# Antibody substitutions against a DUF488 domain-containing protein

The target is a DUF488 domain-containing protein from Microbacterium.

Target sequence: MIGIGYEGLSGDQLVASLKAEGIEVLVDVRLTPLSRKPGLSKRALSAALTAAGIRYVHDRRLGNPKENRSAYADAASEDGVAARARYRELISGGEGADAVRELAALAEEHAVAVLCFEADQTHCHREQVIAAVKEVVTSVLV

Starting antibody Fv, with heavy chain (HC) and light chain (LC) each numbered sequentially: VH: QVQLVQSGAEVKKPGSSVKVSCKASGGDFKRLRISWVRQAPGQGLEWMGGIALRLDVTNYAQKFQGRVTITADESSAYMELSSLRSEDTAVYYCATAEGKEYRGTLEYWGQGTLVTVSS VL: DIQMTQSPSTLSASVGDRVTITCRASQNIDDYLAWYQQKPGKAPNLLIYKASNLHTGVPSRFSGSGSGTEFTLTISSLQPDDLATYYCQQYYRYSTFGQGTKVEVK

In silico complex, binder last:
């Protein structure tokens, strides 16, 4: 399971990267999958991926709330640490925890990529999604 | 149907290491979890650890943490047990299950590998 | 690690008897429990998965029940072919086997 960000990529370049990595399923963890870039909105991305033989899934339960995002830019700051802690709590219970378990089951079956905006995975919540999936595989399975 | 074939029996001295192989066929290897289970003569089953192959996540029973290492390649899983003692004399099994419904259970078993630790 | 306690350790029964084996988990494992049968010199065979689901090809005289911390394997009418040692396995977090129950026929 890998993470991928579309920062600095066109929709066509994103699809090409996913094909090169042998990805079978793209899981979009953006809370709101909107983009002005061609091919990167939910509807456009889904269509391009389907044409390329890649399944598209959007799971808003794994989205990062808007007010929690800006602090991700500086992982070492107190705000950056706190924002990451808030997100970790968010996906540790309720619908978030359900989404993590479902993603883990999918990722054992298929080659999965997790999508958000930032090219640098350390600036995005997708890194925490991937870590949570690996943690669930060591514990309760769905 | 998944089939598991293990490496042959081994005789080892105390303090050495053993590496048992488990070759899988007849299924989608990357979708498997491979568990390692041992059984000392006249004793019960003991889960040692396992690997979720596609995610490359390993888990070990607390008793074996620090002595066991589980790895895999494209079609085989491996279990290495270090600092062997006479109490490690056992039959070592690999086992797996196919499909989401059975995942975590031990549906298919290898034939077992006898490891004898003696001075 | 989650401990699994199996009882009884040895059970002696006649052909046709109803046999019950109990497995207790040290903490909640939901229904992530499997049962295995092992005959001497052979690898174990899966009987029951997810506490109560009969594995393909297993005779219907075998059944499983329970959730949380208390589980039972039942053989409704013991047959000579059922002479074996039975193990429970939790697969909720990592995995742990019970110590086994040897079933003998009188």
């Amino acid at each position: 399971m890998i993470g991928i960000g579309y920062e600095g990529l066109s929709g066509d370049q994103l699809v090409a990267s996913l094909k090169a990595e042998g990805i079978e399923v793209l899981v979009d963890v953006r809370l709101t999958p909107l983009s002005r870039k061609p091919g990167l909105s939910k509807r456009a991305l889904s269509a391009a991926l389907t044409a390329a033989g890649i399944r598209y899934v959007h799971d808003r339960r794994l989205g990062n709330p808007k007010e929690n995002r800006s602090a991700y830019a500086d992982a070492a700051s107190e705000d950056g640490v706190a924002a990451r802690a808030r997100y970790r709590e968010l996906i540790s219970g309720g619908e978030g925890a359900d989404a993590v378990r479902e993603l883990a089951a999918l990722a054992e079956e298929h080659a999965v990529a997790v999508l958000c905006f930032e090219a640098d995975q350390t600036h995005c919540h997708r890194e925490q999604v991937i870590a949570a999936v690996k943690e669930v595989v060591t514990s309760v399975l769905v | 149907q998944v089939q598991l074939v293990q490496s042959g029996a081994e005789v080892k001295k105390p303090g050495s290491s053993v590496k048992v192989s488990c070759k899988a066929s007849g299924g989608d290897f990357k979708r498997l979890r491979i568990s390692w289970v041992r059984q000392a003569p006249g004793q019960g089953l003991e889960w040692m650890g396992g690997i979720a192959l596609r995610l490359d996540v390993t888990n070990y029973a607390q008793k074996f943490q620090g002595r066991v290492t589980i790895t895999a390649d494209e079609s085989s899983a491996y279990m290495e047990l270090s600092s062997l003692r006479s109490e490690d004399t056992a039959v070592y099994y690999c086992a797996t299950a196919e499909g989401k419904e059975y995942r975590g259970t031990l549906e298919y078993w290898g034939q077992g590998t006898l490891v004898t630790v003696s001075s | 690690d989650i401990q699994m306690t199996q009882s009884p350790s040895t059970l002696s029964a006649s052909v046709g008897d109803r046999v019950t084996i109990t497995c207790r988990a040290s903490q909640n494992i939901d229904d992530y429990l499997a049962w295995y049968q092992q005959k001497p010199g052979k690898a174990p065979n899966l009987l029951i998965y997810k506490a109560s689901n009969l594995h393909t090809g297993v005779p219907s005289r075998f059944s499983g029940s329970g959730s949380g911390t208390e589980f039972t394997l039942t053989i409704s009418s013991l047959q000579p072919d059922d002479l074996a040692t039975y193990y429970c396995q939790q697969y909720y977090r990592y995995s742990t086997f019970g110590q086994g129950t040897k079933v003998e026929v009188k």

The structures and binding effects described here may be plausible, but all are computed predictions and none is measured.

## Trial 1: HC K100P + LC Y32E

HC K100P + LC Y32E is expected to leave binding about the same. In CDR-L1, Y32 rests on target V140 and hydrogen-bonds to the backbone of target L141, while the glutamate makes no lasting contact. In CDR-H3, K100 only grazes target A105 and E109, and the proline settles against E109.

Elsewhere, HC W47 reaches target V142, HC L55 reaches target M1, and HC N59 gains a hydrogen bond to the target T138 backbone. These gains may offset the lost tyrosine. The starting sequence remains the working design.

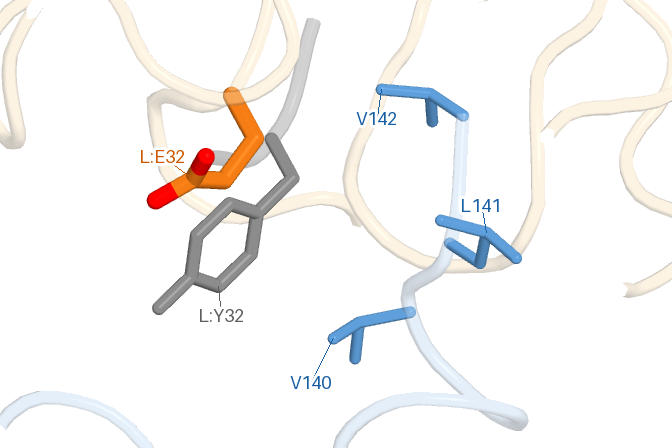
LC Y32E beside target V140, L141 and V142, with the old side chain gray, the new one orange and the target's residues blue. Throughout, dashed lines are the polar contacts of just the one model drawn; the text follows the consensus of the predictions, so the two can differ.

## Trial 2: HC L55K + LC Y94I

HC L55K + LC Y94I is expected to hurt binding badly. In the working design, L55 of CDR-H2 lies against target A107, E108 and V137, and Y94 of CDR-L3 against target T138. The variant has no reliable pose, so its contacts cannot be read. A charged lysine could be costly on this partly nonpolar patch, although the isoleucine may share the blame. Neither is kept.

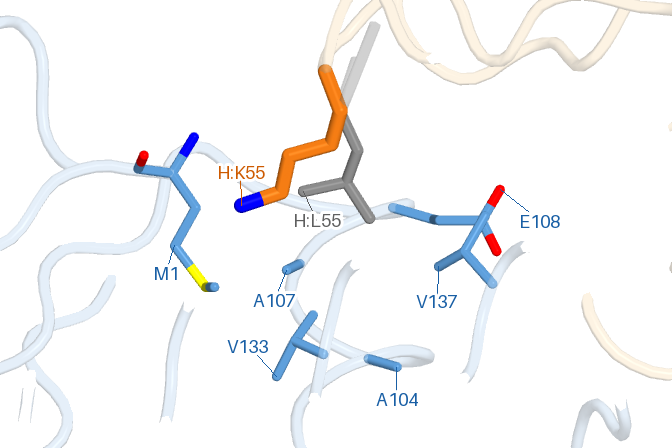
HC L55K, laid onto the earlier design's pose, near target M1, A107, E108 and V137.

## Trial 3: HC V57P + HC N59Y

A large loss of binding is expected from HC V57P + HC N59Y. These CDR-H2 positions face a target helix, V57 touching its K134 and V137, and N59 its T138. With both replaced, the antibody cannot be placed with confidence. Proline could distort the binder's backbone and tyrosine adds bulk, but this trial cannot separate the effects. The pair is dropped.

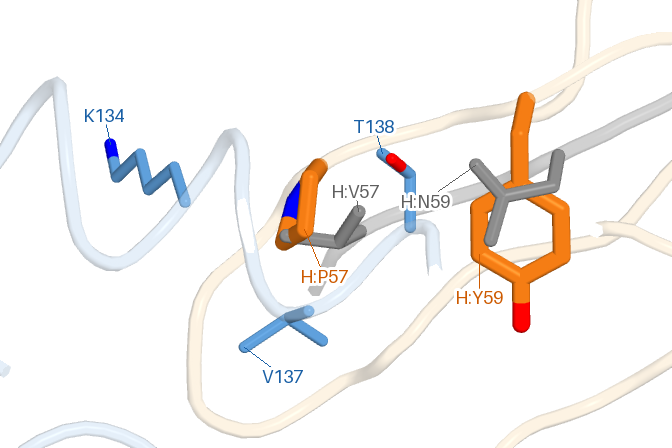
HC V57P + HC N59Y with target K134, V137 and T138.

## Trial 4: HC K30G + HC V57T

HC K30G + HC V57T is also expected to hurt severely, and no dependable pose emerges. K30 in CDR-H1 only brushes target E108, whereas V57 sits firmly on target K134 and V137. Threonine keeps valine's shape but swaps a methyl for a hydroxyl, which may suit that nonpolar contact poorly. Glycine could also loosen CDR-H1 and removes a positive charge near the target's glutamates. The working design stays as it is.

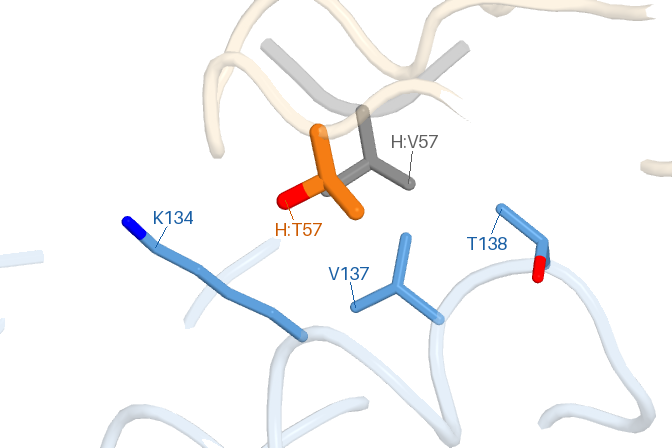
HC V57T beside target K134, V137 and T138.

## Trial 5: HC N59Y + LC R93F

With HC N59Y + LC R93F, little change in binding is expected. The tyrosine leans on target T138 as the asparagine does, and the CDR-L3 phenylalanine stays as marginal to target T138 and S139 as the arginine. LC Y94 gains a backbone-to-backbone hydrogen bond with target T138, while HC L55 loses touch with target V137.

The pair is not kept. Since HC N59Y is tolerated here, HC V57P becomes the likelier cause of the loss in trial 3.

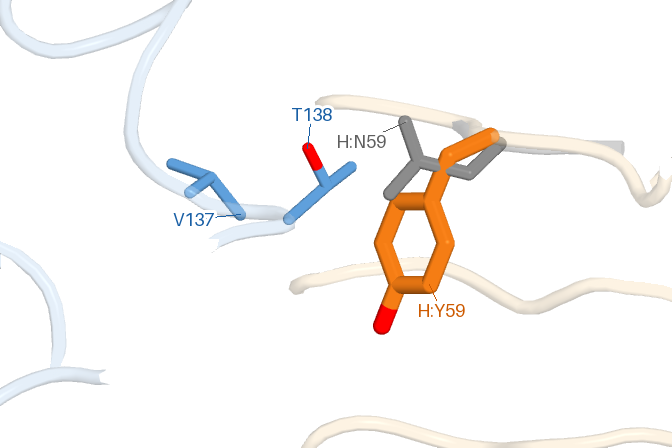
HC N59Y next to target V137 and T138.

## Trial 6: HC R31Y + LC Y94L

HC R31Y + LC Y94L is expected to hurt a great deal. R31 in CDR-H1 lies along target E109, forms a salt bridge with it and hydrogen-bonds to its backbone. Tyrosine has no charge to sustain that bridge, and the leucine alters the LC contact with target T138 at the same time. The variant's pose is unreliable, so the lost charge pairing is only a plausible explanation. Both are discarded.

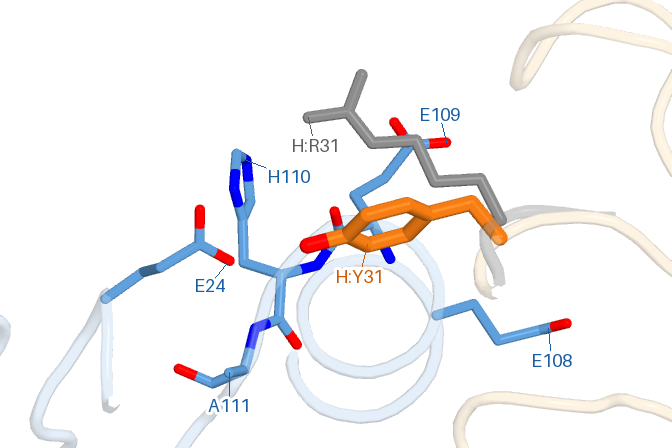
HC R31Y, laid onto the earlier design's pose, near target E108, E109 and H110.

## Trial 7: HC V57D

On its own, HC V57D is expected to hurt sharply. The valine's contacts with target K134 and V137 give way to a model with no trustworthy pose. Aspartate might seem a good partner for the lysine, but valine probably uses the hydrocarbon part of that side chain, together with target V137, as a greasy surface. A carboxylate there would be costly to strip of water. This reading also fits trial 4, and the valine stays.

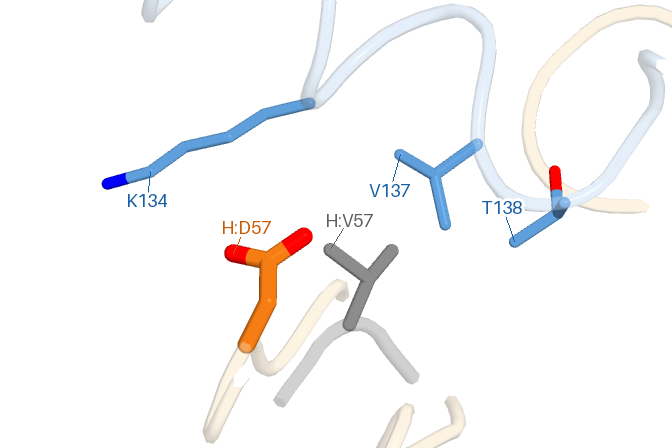
HC V57D facing target K134, V137 and T138.

## Trial 8: HC L55F + HC R103Y

Binding is expected to suffer heavily from HC L55F + HC R103Y. R103 in CDR-H3 forms salt bridges with target E108 and E109, which tyrosine cannot replace. Phenylalanine brings a broad, rigid ring to the place where L55 meets target A107, E108 and V137. With no convincing pose, either could be responsible, and neither is carried forward.

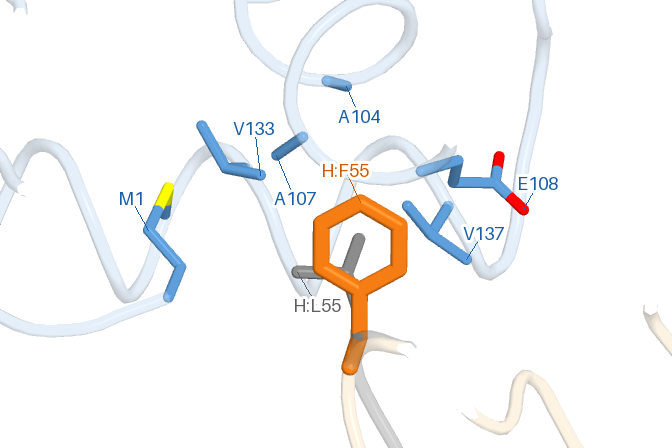
HC L55F, laid onto the earlier design's pose, near target M1, A107, E108 and V137.

## Trial 9: HC R33P + HC N59R

HC R33P + HC N59R is expected to hurt greatly, leaving the pose uncertain. R33 in CDR-H1 links two parts of the site, pairing with target E108 and resting on target L141. Proline lacks both its charge and its reach. The new arginine at HC 59 also puts a long, charged side chain by target T138, so the cause remains open. The working design is unchanged.

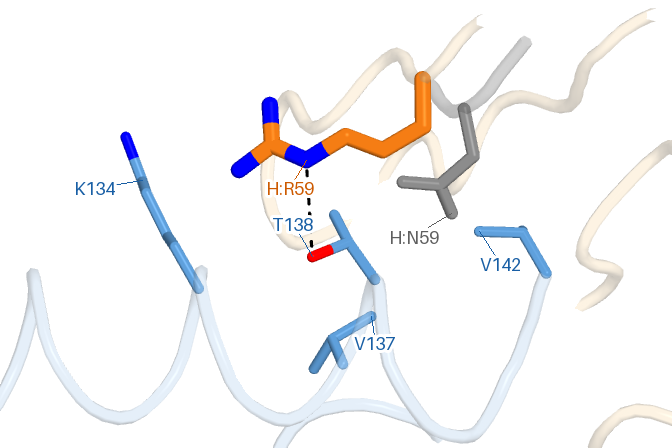
HC N59R with target K134, V137, T138 and V142.

## Trial 10: LC Y32S

LC Y32S is expected to make essentially no difference. Serine gives up the tyrosine's contact with target V140 and its hydrogen bond to the target L141 backbone. Meanwhile HC S35 hydrogen-bonds to the backbone of target V142, HC W47 meets the same residue, and HC L55 meets target M1.

As in trial 1, the end of the target chain seems to find other partners on the HC, which would explain why the tyrosine is dispensable. The serine is not adopted.

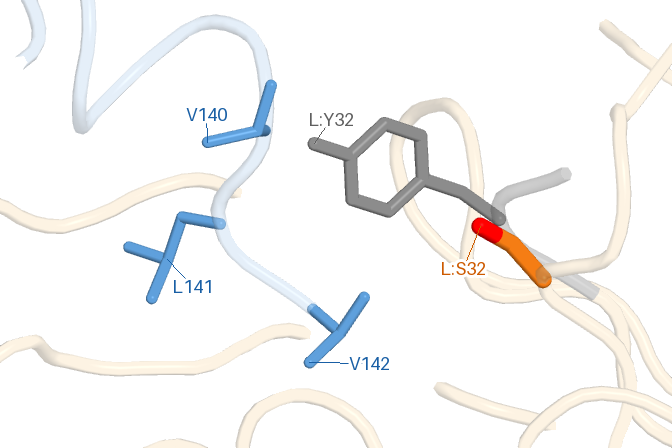
LC Y32S near target V140, L141 and V142.

## Trial 11: HC R31N + HC A52H

A steep drop in binding is expected with HC R31N + HC A52H, and no credible pose is found. Asparagine is too short and lacks the charge to reproduce R31's hold on target E109. A52 in CDR-H2 just skims target E108 and V137, where histidine may crowd the interface. The result echoes trial 6, though again HC R31 is not changed alone. The pair is set aside.

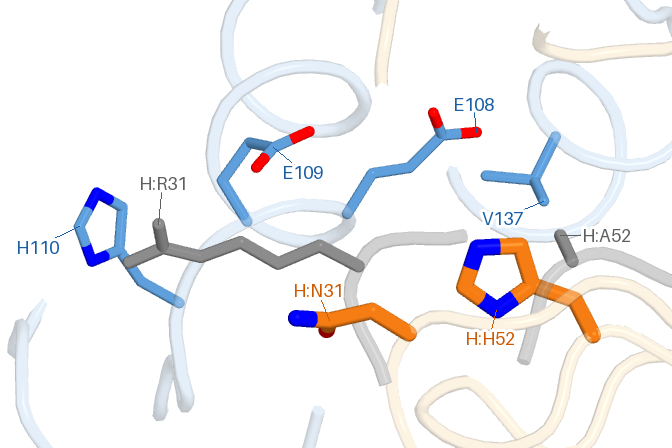
HC R31N + HC A52H with target E108, E109, H110 and V137.

## Trial 12: LC Y32E + LC R93E

LC Y32E + LC R93E is expected to help binding. Neither glutamate keeps a steady hold on the target, so Y32's contacts with target V140 and L141 disappear, along with R93's faint ones to target T138 and S139. The gains lie on the HC, where S35 hydrogen-bonds to the target V142 backbone, W47 presses against V142, and A52 against target L141.

Similar contacts with V142 appear in trial 10 without benefit, so they do not fully explain the result, and neither substitution can be credited alone. Both enter the working design.

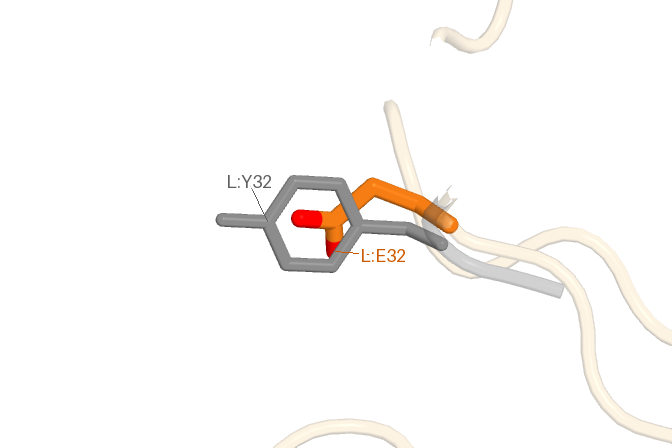
LC Y32E, with the old binder laid onto the new pose and no target residue close enough to be drawn.

## Trial 13: HC R54G + HC V57Q

HC R54G + HC V57Q is expected to hurt markedly. R54 in CDR-H2 stretches across target E108, E109 and H110 and hydrogen-bonds to the E108 backbone, whereas glycine retains only a glancing contact with H110. The antibody adopts a different pose, in which the glutamine leaves target K134 and V137, lies against target R55 and hydrogen-bonds to the backbone of target I54 and R55. Losing two anchors together probably unseats the original arrangement. Neither substitution is retained.

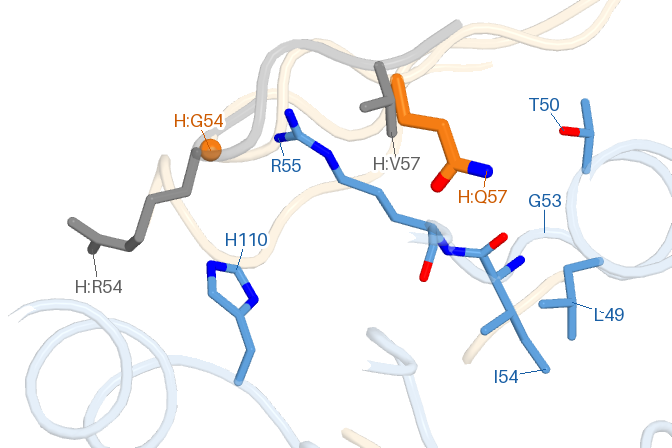
HC R54G + HC V57Q, with the old binder laid onto the new pose, near target I54, R55 and H110.

## Trial 14: HC L53V + HC K100R

Binding is expected to benefit from HC L53V + HC K100R. Position 53 in CDR-H2 has no stable target contact as either leucine or valine. At HC 100, lysine grazes target E109, and arginine grazes both A105 and E109. The clearest gain is a hydrogen bond from HC R54 to the target E109 backbone. A subtle adjustment of the loops could be responsible, but the contacts do not show which substitution matters. Both join the working design.

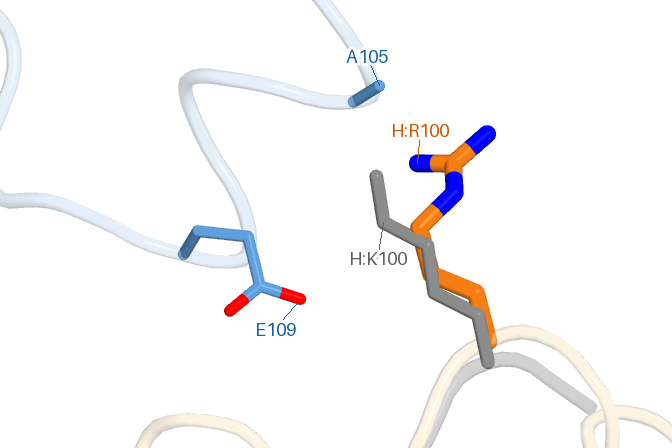
HC K100R near target A105 and E109.

## Trial 15: HC L55F

HC L55F alone is expected to hurt substantially. The ring keeps leucine's contacts with target A107, E108 and V137, but trades target M1 for V133. Around it, HC R31 no longer lies snugly on target E109, and HC W47 loses its hydrogen bond to the target V142 backbone. HC R54 exchanges its bond to the backbone of target E108 for one to A107.

The larger side chain appears to fit only by displacing its neighbors, so it may also have contributed in trial 8. Leucine stays.

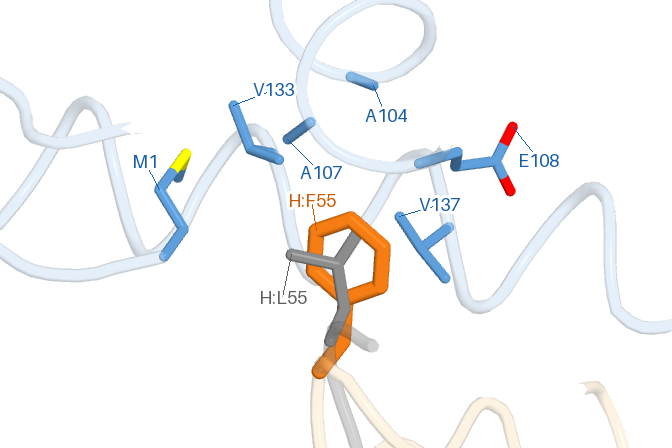
HC L55F among target M1, A107, E108, V133 and V137.

## Trial 16: LC Y94K

LC Y94K is expected to help. In the working design, Y94 now only brushes target V142, and lysine does the same, so the benefit seems indirect. LC S95 gains a backbone-to-backbone hydrogen bond with target V142, HC R33 reaches target V140, and HC W47 reaches target L141. In exchange, HC W47 loses its hydrogen bond to V142, LC Y91 its close contact with V142, and HC R103 its salt bridge to target E108.

The flexible lysine may let the target's tail settle better between the chains, and its charge may suit the terminal carboxylate, although no such salt bridge is seen. It is carried into the working design.

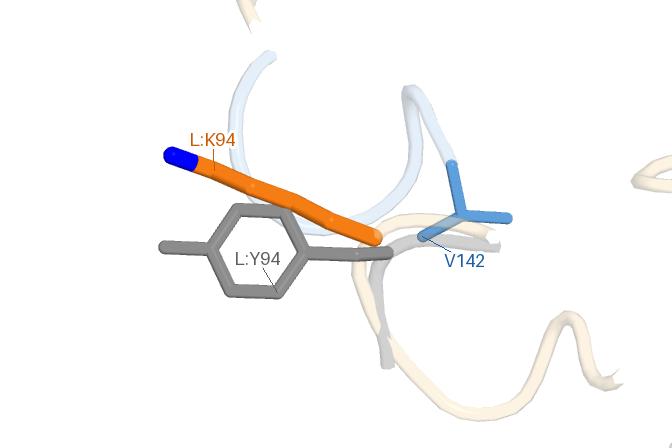
LC Y94K beside target V142.

## Trial 17: HC L55W + LC Y91F

HC L55W + LC Y91F is expected to hurt considerably. Tryptophan keeps target M1, A107 and V137 and adds V133, but loses E108. In CDR-L3, phenylalanine rests on target V142, which the tyrosine only skims. HC R103 gains contact with target V140, while HC R31 loses its hydrogen bond to the target E109 backbone. The resemblance to trial 15 suggests excess bulk at HC 55, though LC Y91F is not tested separately. The pair is not kept.

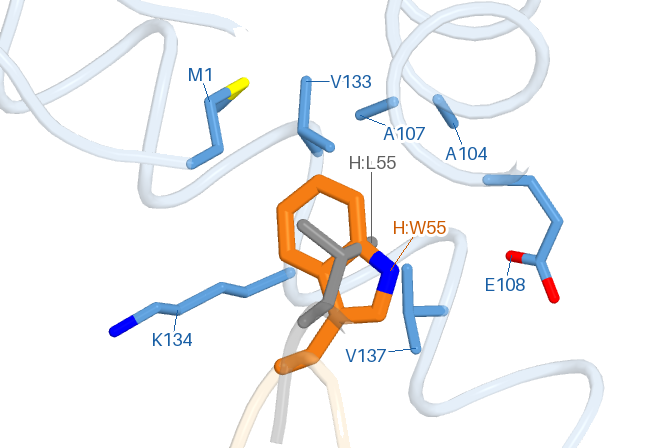
HC L55W among target M1, A107, E108, V133 and V137.

## The resulting design

The best design overall is the one from trial 16, carrying HC L53V + HC K100R + LC Y32E + LC R93E + LC Y94K. It is predicted to bind far better than the start, with a confidently modelled interface.

Final sequence: VH: QVQLVQSGAEVKKPGSSVKVSCKASGGDFKRLRISWVRQAPGQGLEWMGGIAVRLDVTNYAQKFQGRVTITADESSAYMELSSLRSEDTAVYYCATAEGREYRGTLEYWGQGTLVTVSS VL: DIQMTQSPSTLSASVGDRVTITCRASQNIDDELAWYQQKPGKAPNLLIYKASNLHTGVPSRFSGSGSGTEFTLTISSLQPDDLATYYCQQYYEKSTFGQGTKVEVK

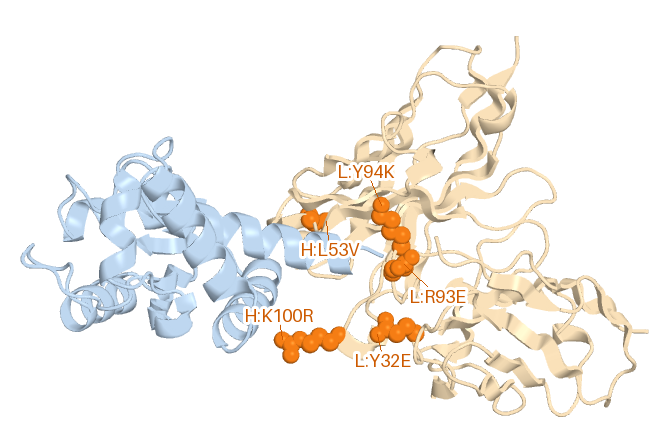
The whole final complex, with the target pale blue, the binder pale orange and the side chains that differ from the start as orange spheres.

## What the predictions favor against this target

At target E108, E109 and H110, the predictions favor long, positively charged side chains. HC R31 and R103 pair with E109, HC R33 pairs with E108, and HC R54 hydrogen-bonds to the backbone of both glutamates. Every variant lacking one of these arginines fares much worse, though each also carries a second substitution.

The neighboring patch calls for modest aliphatic side chains: leucine at HC 55 against target M1, A107, E108 and V137, and valine at HC 57 against target K134, V137 and T138. Phenylalanine at 55 and aspartate at 57 are each predicted to hurt alone. Lysine or tryptophan at 55, and proline, threonine or glutamine at 57, look unfavorable on the weaker evidence of paired substitutions.

The target's tail, V140 to V142, is held by contacts with HC R33, framework W47 and A52, and by hydrogen bonds from HC N59 and LC S95 to its backbone. Lysine is favored over tyrosine at LC 94, and the aromatic ring at LC 32 is unnecessary. Overall, the predictions favor preserving the arginines and the compact nonpolar contacts while tuning positions at the edge of the interface, and avoiding added bulk or polarity in its core.